User: The target is a GGDEF domain-containing protein from Acetobacterium, possibly just one domain of it, and the binder is a nanobody.

Target: MDDLLENEYRRSNRTDLPFAVILLDVDQFKWVNDHFDHQAGDAILVELAKILRSSIRATDSVGRWGGEEFLIILPDTDETGAMNFAEKLRMRICEAHFEKPEHITASLGVTVYRGDCQLETIITRADHAMYAAKKAGRNQVHRI

Starting nanobody: EVQLVESGGGLVQAGGSLRLSCVASGITVGTTILAWYRQPPGNERDWVATIVGSIAKYADSVKGRFTVSRDNAKNTLYLQMNSLEPEDTATYYCWDFTNGIWGQGTLVTVSS

Backbone model:
């Protein structure tokens, strides 16, 4: 069945061109909700959505993957391109002005598919990389 | 024009099941990341589930009870809700994050 991730997987296998998957988690989002309120948390997600939509190209995809997690799919993108994108996005989030708190950060996990795993493993690799970024001190990008 | 129309809500007794549908137009369900949300009466909208490819993720409160799926031929996203509890009472929405589009919502009421 044709779908977004499966289409990229098949295209990559046919063309030998890579694609990237990025998972993004808002750092300490639970603390924001606990310290301020849910409206502050929701406002953060609204502003983050604007940053994400303005950062992707027409061929890219972004969507919510959890309560404060976002999934990004970058067609036709190698390791260097994926890491540059992720780092620019991290910096844009870090430098942006939010209301409560005024500044937030995000931890990002990057993986690039090169015909080296099954489709089901791709998101798991990005998740592991994101977890590593969080364990390493947050506000950073890791690739696996 | 992008539109999302939810249906399948209604009144159900606790322990029961419902299947919600979100019919999309102006976008293709299989090539867009769509998510289910719900808004309990008097509360904020909460994320429920997302599906990408064959991989789905669920909020902890519904894991094991709800299943998200899609039918690309009908351009429709589904939410199968089993073992419903009164706490599942909410208006359920589908959302296209990339285009910033919500559906109109479908009300689910679970009686004890």
């Amino acid at each position: 069945m044709d779908d977004l991730l499966e289409n990229e997987y098949r295209r990559s296998n046919r063309t030998d061109l890579p694609f990237a998957v990025i998972l993004l988690d808002v750092d300490q989002f639970k603390w924001v909700n606990d310290h301020f309120d849910h409206q502050a948390g929701d406002a953060i997600l609204v502003e983050l959505a604007k940053i994400l939509r303005s950062s992707i190209r027409a061929t890219d995809s972004v969507g919510r993957w959890g309560g404060e997690e976002f999934l990004i799919i970058l067609p036709d993108t190698d390791e260097t391109g994926a890491m540059n994108f992720a780092e620019k996005l991290r910096m844009r989030i870090c430098e942006a002005h939010f209301e409560k708190p005024e500044h937030i950060t995000a931890s990002l996990g990057v993986t690039v598919y090169r015909g080296d795993c099954q489709l089901e493993t791709i998101i798991t690799r990005a998740d592991h990389a994101m977890y590593a970024a969080k364990k390493a001190g947050r506000n950073q990008v890791h690739r696996i | 024009e992008v539109q999302l129309v939810e249906s399948g809500g209604g009144l159900v007794q606790a322990g029961g099941s419902l299947r919600l549908s979100c019919v999309a137009s102006g976008i293709t369900v299989g090539t867009t990341i769509l998510a289910w949300y719900r808004q309990p009466p008097g509360n904020e909208r909460d994320w429920v589930a997302t599906i990408v490819g064959s991989i789905a993720k669920y909020a902890d409160s519904v894991k094991g009870r709800f299943t998200v799926s899609r039918d690309n031929a009908k351009n429709t996203l589904y939410l199968q809700m089993n073992s419903l509890e009164p706490e599942d009472t909410a208006t359920y929405y589908c959302w296209d994050f990339t285009n910033g589009i919500w559906g109109q919502g479908t009300l689910v009421t679970v009686s004890s």

What does the site look like?

Model: It centers on the target's strand S61 to R64 and the adjoining W65, with L71 on a neighboring strand. Around these lie helix residues such as A49 and I123, the loop from I56 to D60, and an acidic N-terminus containing D2 and D3. All structures and binding outcomes here are computed, not measured. Numbering runs sequentially along each chain, without an antibody scheme.

User: Call the best design so far the template. What does G30Y+F97L do to the starting nanobody?

Model: It is predicted to be very helpful, and this design becomes the template. In CDR1, Y30 keeps the backbone hydrogen bond to target L4 and adds packing against M1, D2 and D3. In CDR3, L97 retains phenylalanine's contacts with target A49, V62, G63 and F70, while giving up L52 and a backbone bond to R53. Leucine may fit this nonpolar patch more comfortably, but either substitution could supply the gain.

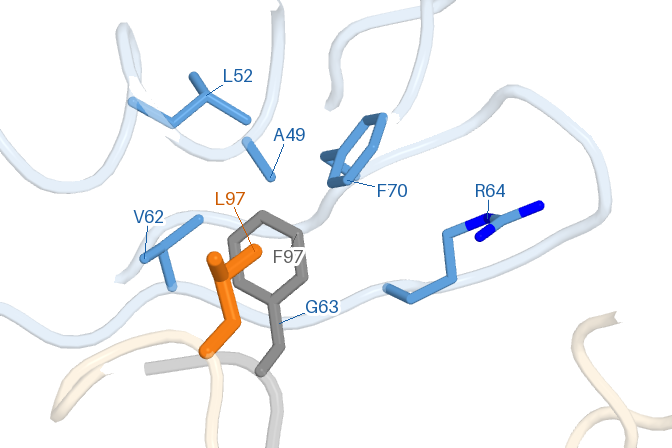
F97L near target A49, V62 and F70, with the old side chain gray, the new one orange and target residues blue. Dashes in these pictures mark polar contacts in a single prediction; the text goes by what most predictions agree on, which may be fewer bonds.

User: How about S54K+L97P?

Model: That pair is predicted to be very harmful. Position 54 in CDR2 goes from having no steady partner to brushing target D3. P97 keeps only target G63 from leucine's patch, suggesting that proline's short, constrained ring cannot cover it.

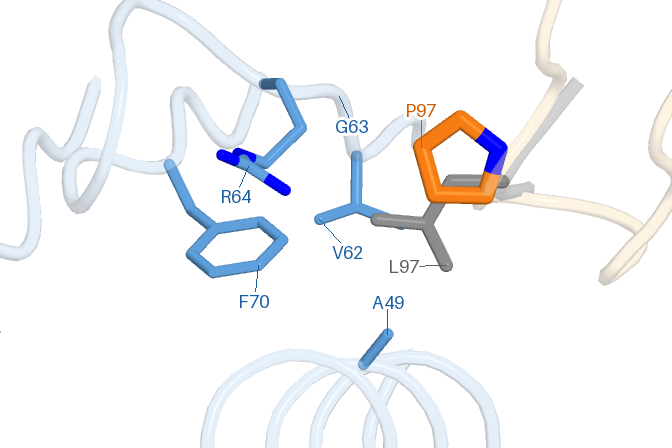
L97P beside target A49, V62, G63 and F70.

User: And G53N+I55R, both in CDR2?

Model: The prediction is strongly harmful. In the template, the G53 backbone hydrogen-bonds to target D3, and I55 rests against target W65. The variant cannot be placed reliably, so crowding by the larger, polar side chains is only a guess.

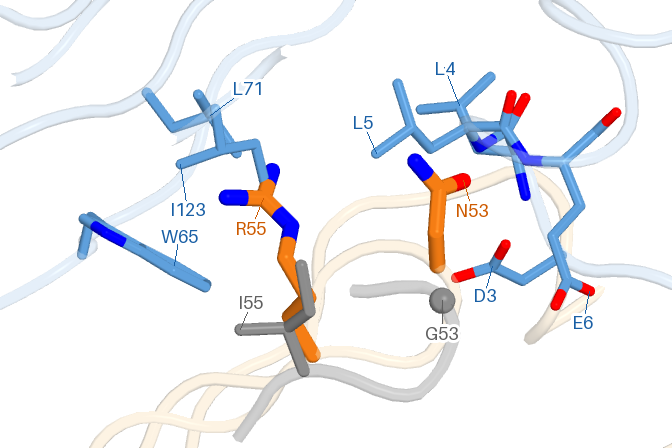
G53N+I55R laid onto the template's pose, near target D3, L5 and W65.

User: What happens with L97G+T98A in CDR3?

Model: This is predicted to be very harmful too. G97 only grazes target R53 and V62. A98 hydrogen-bonds to target V62 through its backbone but lacks threonine's packing on S61. Trimming both side chains probably leaves too little surface against the target.

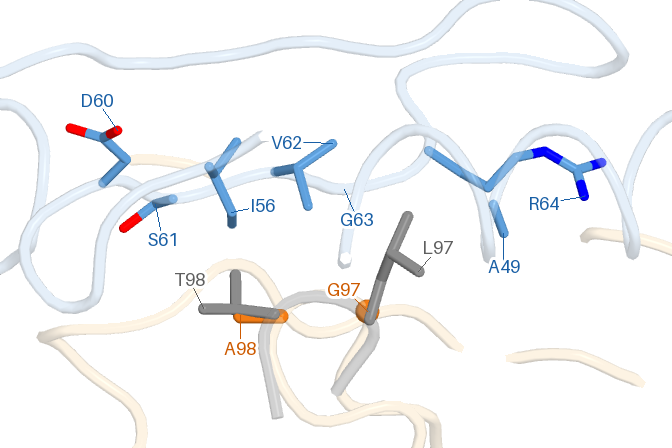
L97G+T98A with target A49, S61, V62 and G63.

User: What about T98K alone?

Model: It is predicted to be helpful and joins the template. Threonine's contacts with target S61 and V62 give way to packing on I56 and hydrogen bonds to the backbone of A58 and D60. Lysine's length likely brings its amino group to the loop's carbonyl oxygens. Binder L97 also gains a backbone bond to target R53.

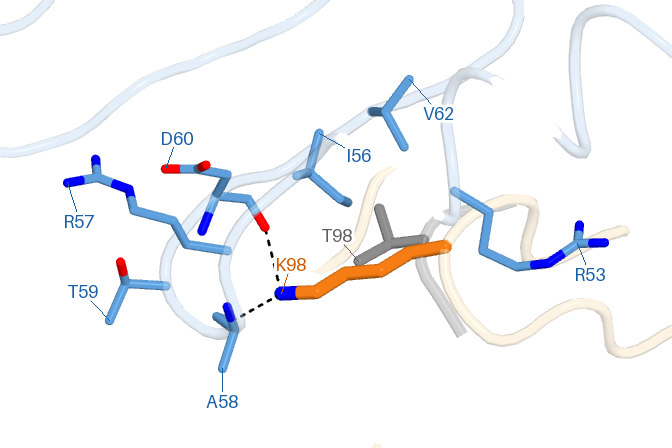
T98K beside target I56, A58 and D60.

User: How does Y30S+K98V fare?

Model: It comes out as harmful in the prediction. S30 keeps the bond to target L4, trading tyrosine's packing for a hydrogen bond to the D2 backbone. V98 merely skims target R53, I56 and V62. Valine's side chain cannot replace lysine's bonds to the loop, a plausible cost, though position 30 may contribute.

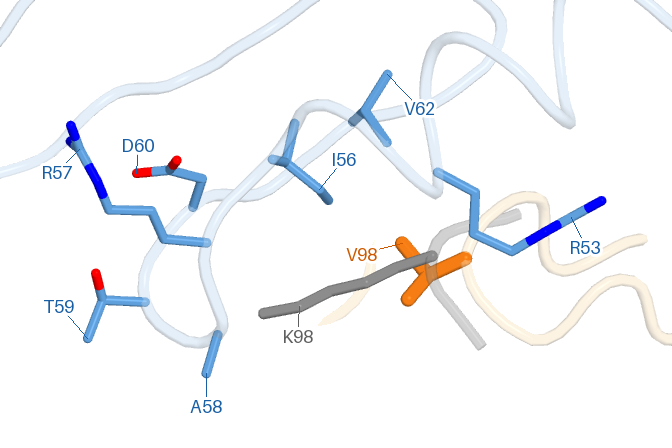
K98V with target R53, I56, A58 and D60.

User: And Y30G+T31L in CDR1?

Model: Together they are predicted to be helpful, and both enter the template. The restored G30 keeps the backbone bond to target L4, which needs no side chain. Whereas T31 only brushes target L4 and S61, L31 lies against D2 and D3, apparently taking over tyrosine's packing. Binder N72 also gains a bond to the target's D2 backbone.

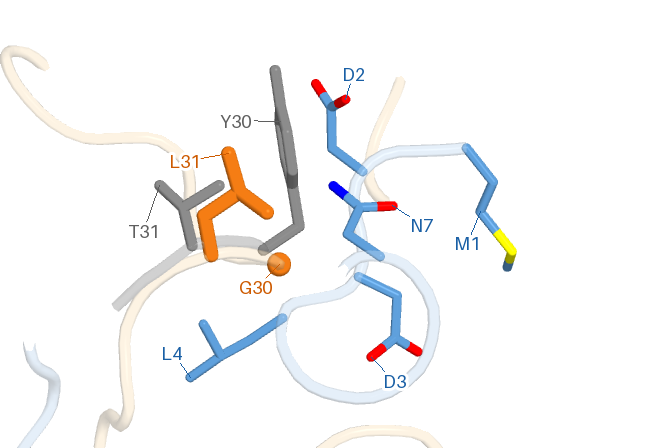
Y30G+T31L near target M1, D2, D3 and L4.

User: What does T50K+K57T do in CDR2?

Model: A very harmful effect is predicted. The template's T50 hydrogen-bonds to the backbone of target R64 and touches W65. Its K57 packs against target W65, bonds to that residue's backbone and forms a salt bridge with E69. The variant has no dependable pose, but lysine may be too long at 50, and threonine cannot supply the salt bridge.

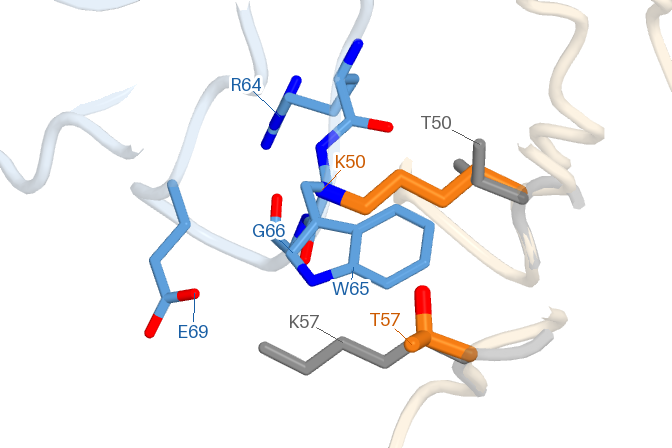
T50K+T57 from the T50K+K57T design, overlaid on the template's pose near target R64, W65 and E69.

User: Does T32L matter?

Model: It is predicted to be harmless but no improvement, so the template keeps threonine. This CDR1 position goes from no steady contact to a faint one with target L4, probably too peripheral for the added nonpolar surface to count.

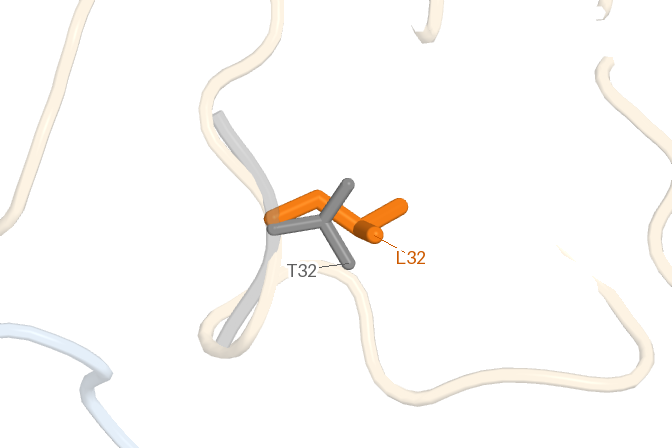
T32L, with no target residue close enough to be drawn.

User: What about T50M+K57H?

Model: The pair is predicted to be highly harmful, and the binder's placement becomes uncertain. Methionine lacks threonine's hydroxyl for bonding to the target's R64 backbone, while histidine is shorter than lysine and mostly uncharged, a poor partner for target E69. Either could be responsible.

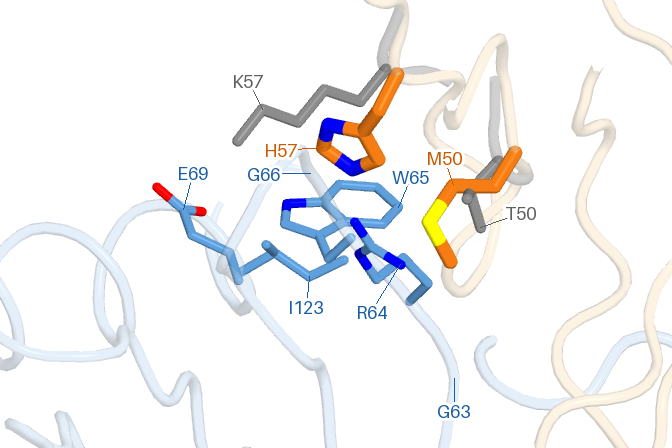
T50M+K57H laid onto the template's pose, near target R64, W65 and E69.

User: How does W95M+L97W in CDR3 turn out?

Model: It is predicted to be harmful. M95 loses tryptophan's contact with target A49. W97 still covers target A49, V62 and G63 and has a backbone bond to R53, but touches R64 instead of F70. The loss at 95 or an awkward fit of the large ring at 97 could explain this.

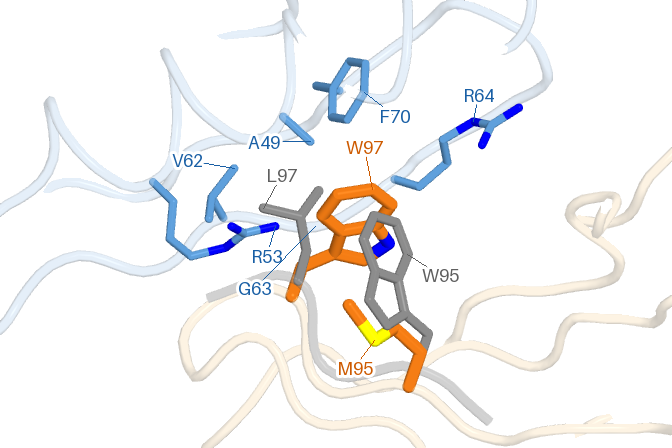
W95M+L97W beside target A49, R64 and F70.

User: And T50Q+G100Q?

Model: Very harmful, according to the prediction. In the template, G100 in CDR3 only grazes target R53, while T50 sits against R64 and W65. Glutamine can hydrogen-bond but may be too long to do threonine's job. Without a trustworthy pose, the cause stays open.

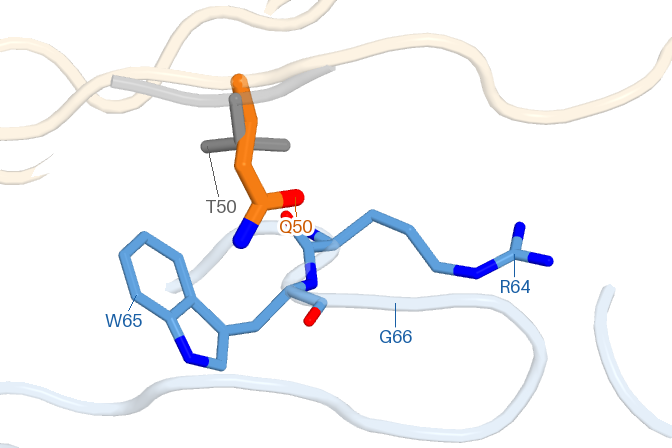
T50Q overlaid on the template's pose, with target R64, W65 and G66.

User: What does T50W do by itself?

Model: It is predicted to be very harmful, and here position 50 alone is responsible. No reliable pose emerges. Threonine's bond to the target's R64 backbone implies a close approach, with little room for tryptophan. A need for a small polar residue would also fit the lysine, methionine and glutamine designs.

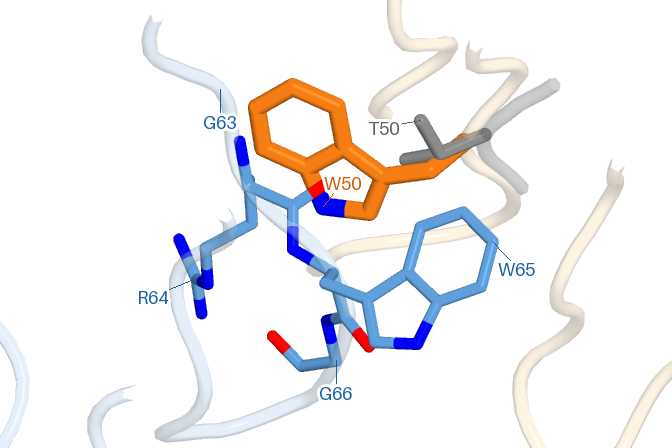
T50W laid onto the template's pose, near target G63, R64 and W65.

User: What about T28R+L34M in CDR1?

Model: These are predicted to be helpful, and both are carried forward. R28 keeps threonine's packing on target D2 and adds a salt bridge to it, matching a positive charge to the acidic N-terminus. Position 34 has no steady target contact before or after, and binder I33 loses touch with target L4. The salt bridge is the likelier explanation, though an indirect effect of M34 remains possible.

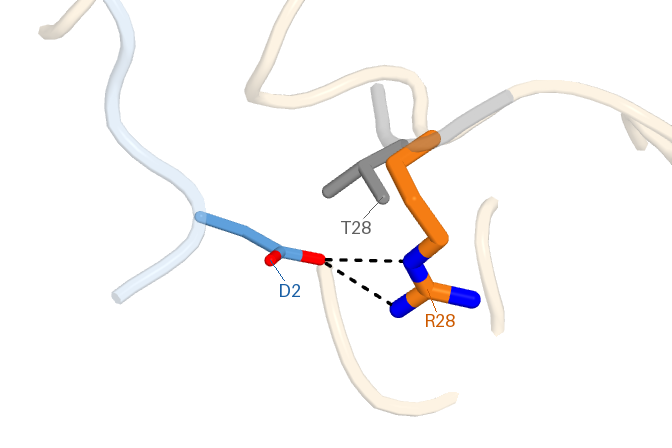
T28R beside target D2.

User: How does T32S+I55L compare?

Model: The predicted effect is neutral, so the template stays. Serine at 32 brushes target L4 just as threonine does. L55 keeps target I123 and exchanges W65 for L5, while binder V52 picks up target L4. One set of nonpolar contacts seems to stand in for another.

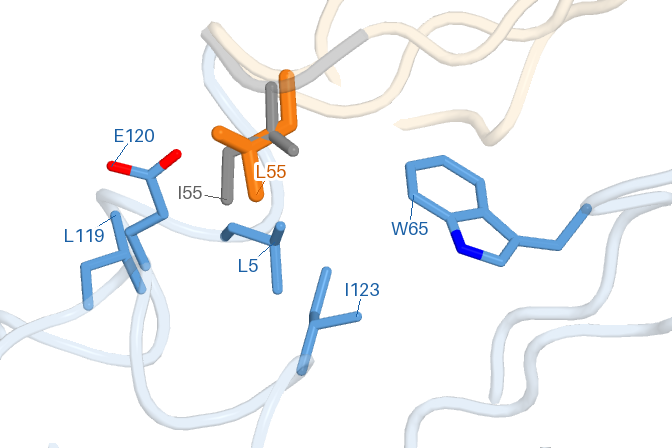
I55L among target L5, W65 and I123.

User: And V52S+I55G in CDR2?

Model: That combination is predicted to be severely harmful. The template's V52 nestles against target L5, W65 and L71, and its I55 against W65 and I123. The variant's contacts cannot be read with confidence, but serine and glycine would remove much of the hydrophobic cover around target W65.

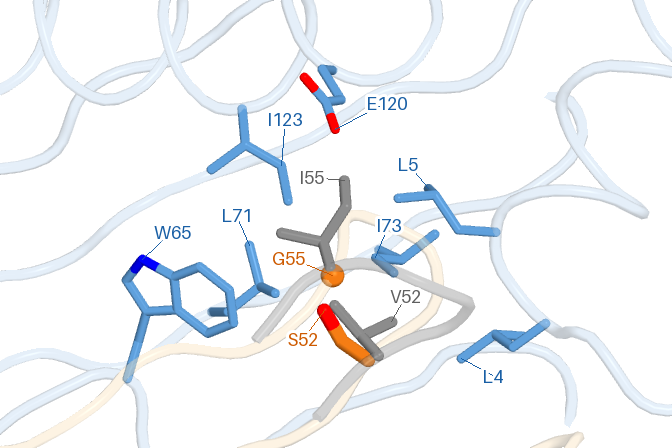
V52S+I55G overlaid on the template's pose, near target L5, W65, L71 and I123.

User: What comes of G30Y+L97P?

Model: It is predicted to be very harmful. Y30 adds packing on target M1 and D3, but binder R28 and L31 lose their contacts with target D2, including the salt bridge. P97 again retains only target G63. Losses in both loops may contribute.

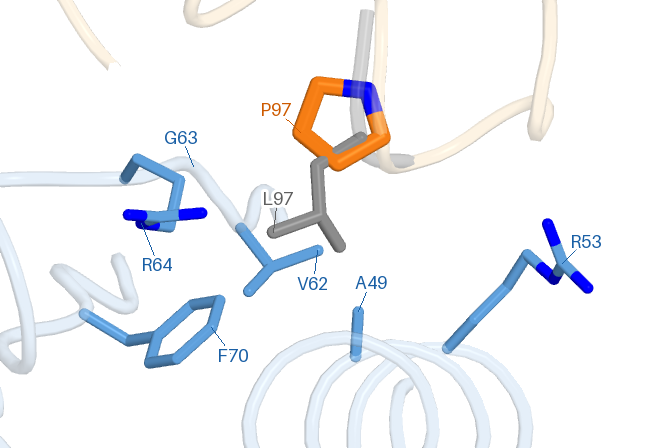
L97P with target A49, V62, G63 and F70.

User: And L31S+L97Q?

Model: The prediction is again very harmful. S31 gives up leucine's packing on target D2 and only skims L4 and S61, while binder R70 loses its bond to the D2 backbone. Q97 touches the same target residues as leucine, so contacts alone show no loss there. Burying a polar amide against a nonpolar patch may nevertheless be costly.

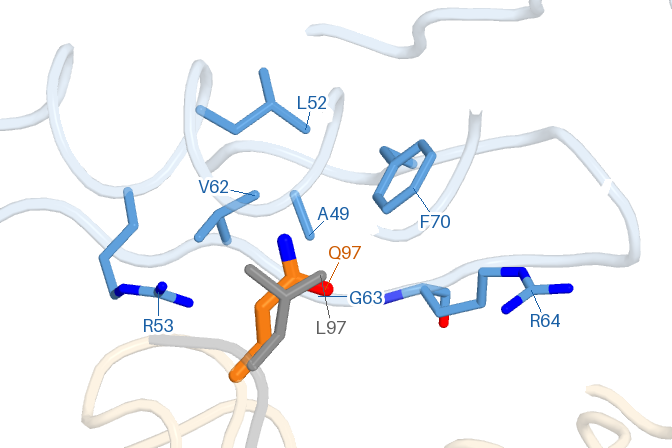
L97Q near target A49, V62, G63 and F70.

User: Which design is best overall?

Model: The one carrying T28R+T31L+L34M+F97L+T98K, which is predicted to be far better than the start and has a confidently modelled interface.

Final nanobody: EVQLVESGGGLVQAGGSLRLSCVASGIRVGLTIMAWYRQPPGNERDWVATIVGSIAKYADSVKGRFTVSRDNAKNTLYLQMNSLEPEDTATYYCWDLKNGIWGQGTLVTVSS

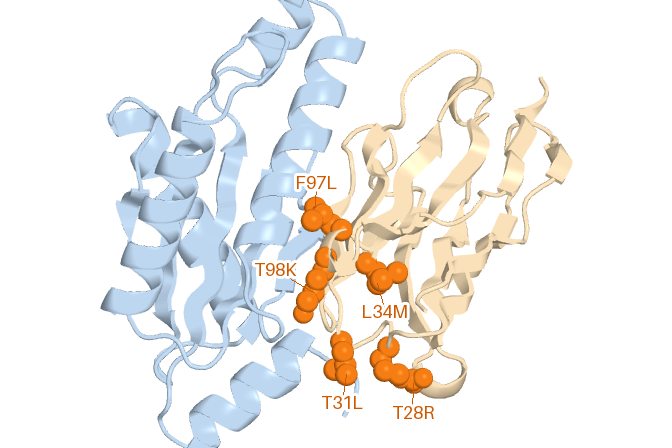
The whole final complex, with the target pale blue, the binder pale orange and side chains that differ from the start as orange spheres.

User: So what does this target want from a binder?

Model: The predictions favor a close fit around target R64 and W65. On the binder, that means small, polar T50, aliphatic side chains at 52 and 55, and lysine at 57 to reach target E69. Framework Y37 and W47 also contact this region, though no substitution tests them.

In CDR3, the predictions favor leucine at 97 for the target's A49, V62 and F70 patch, and lysine at 98 for the backbone of A58 and D60. In CDR1, they favor arginine at 28 and leucine at 31 against target D2, with glycine sufficient at 30. Among these gains, only T98K is isolated from other substitutions.

They argue against longer side chains at binder position 50, against stripping the hydrophobic bulk from 52 and 55, and against proline, glycine, glutamine or tryptophan at 97, although all of that evidence except T50W comes from paired substitutions.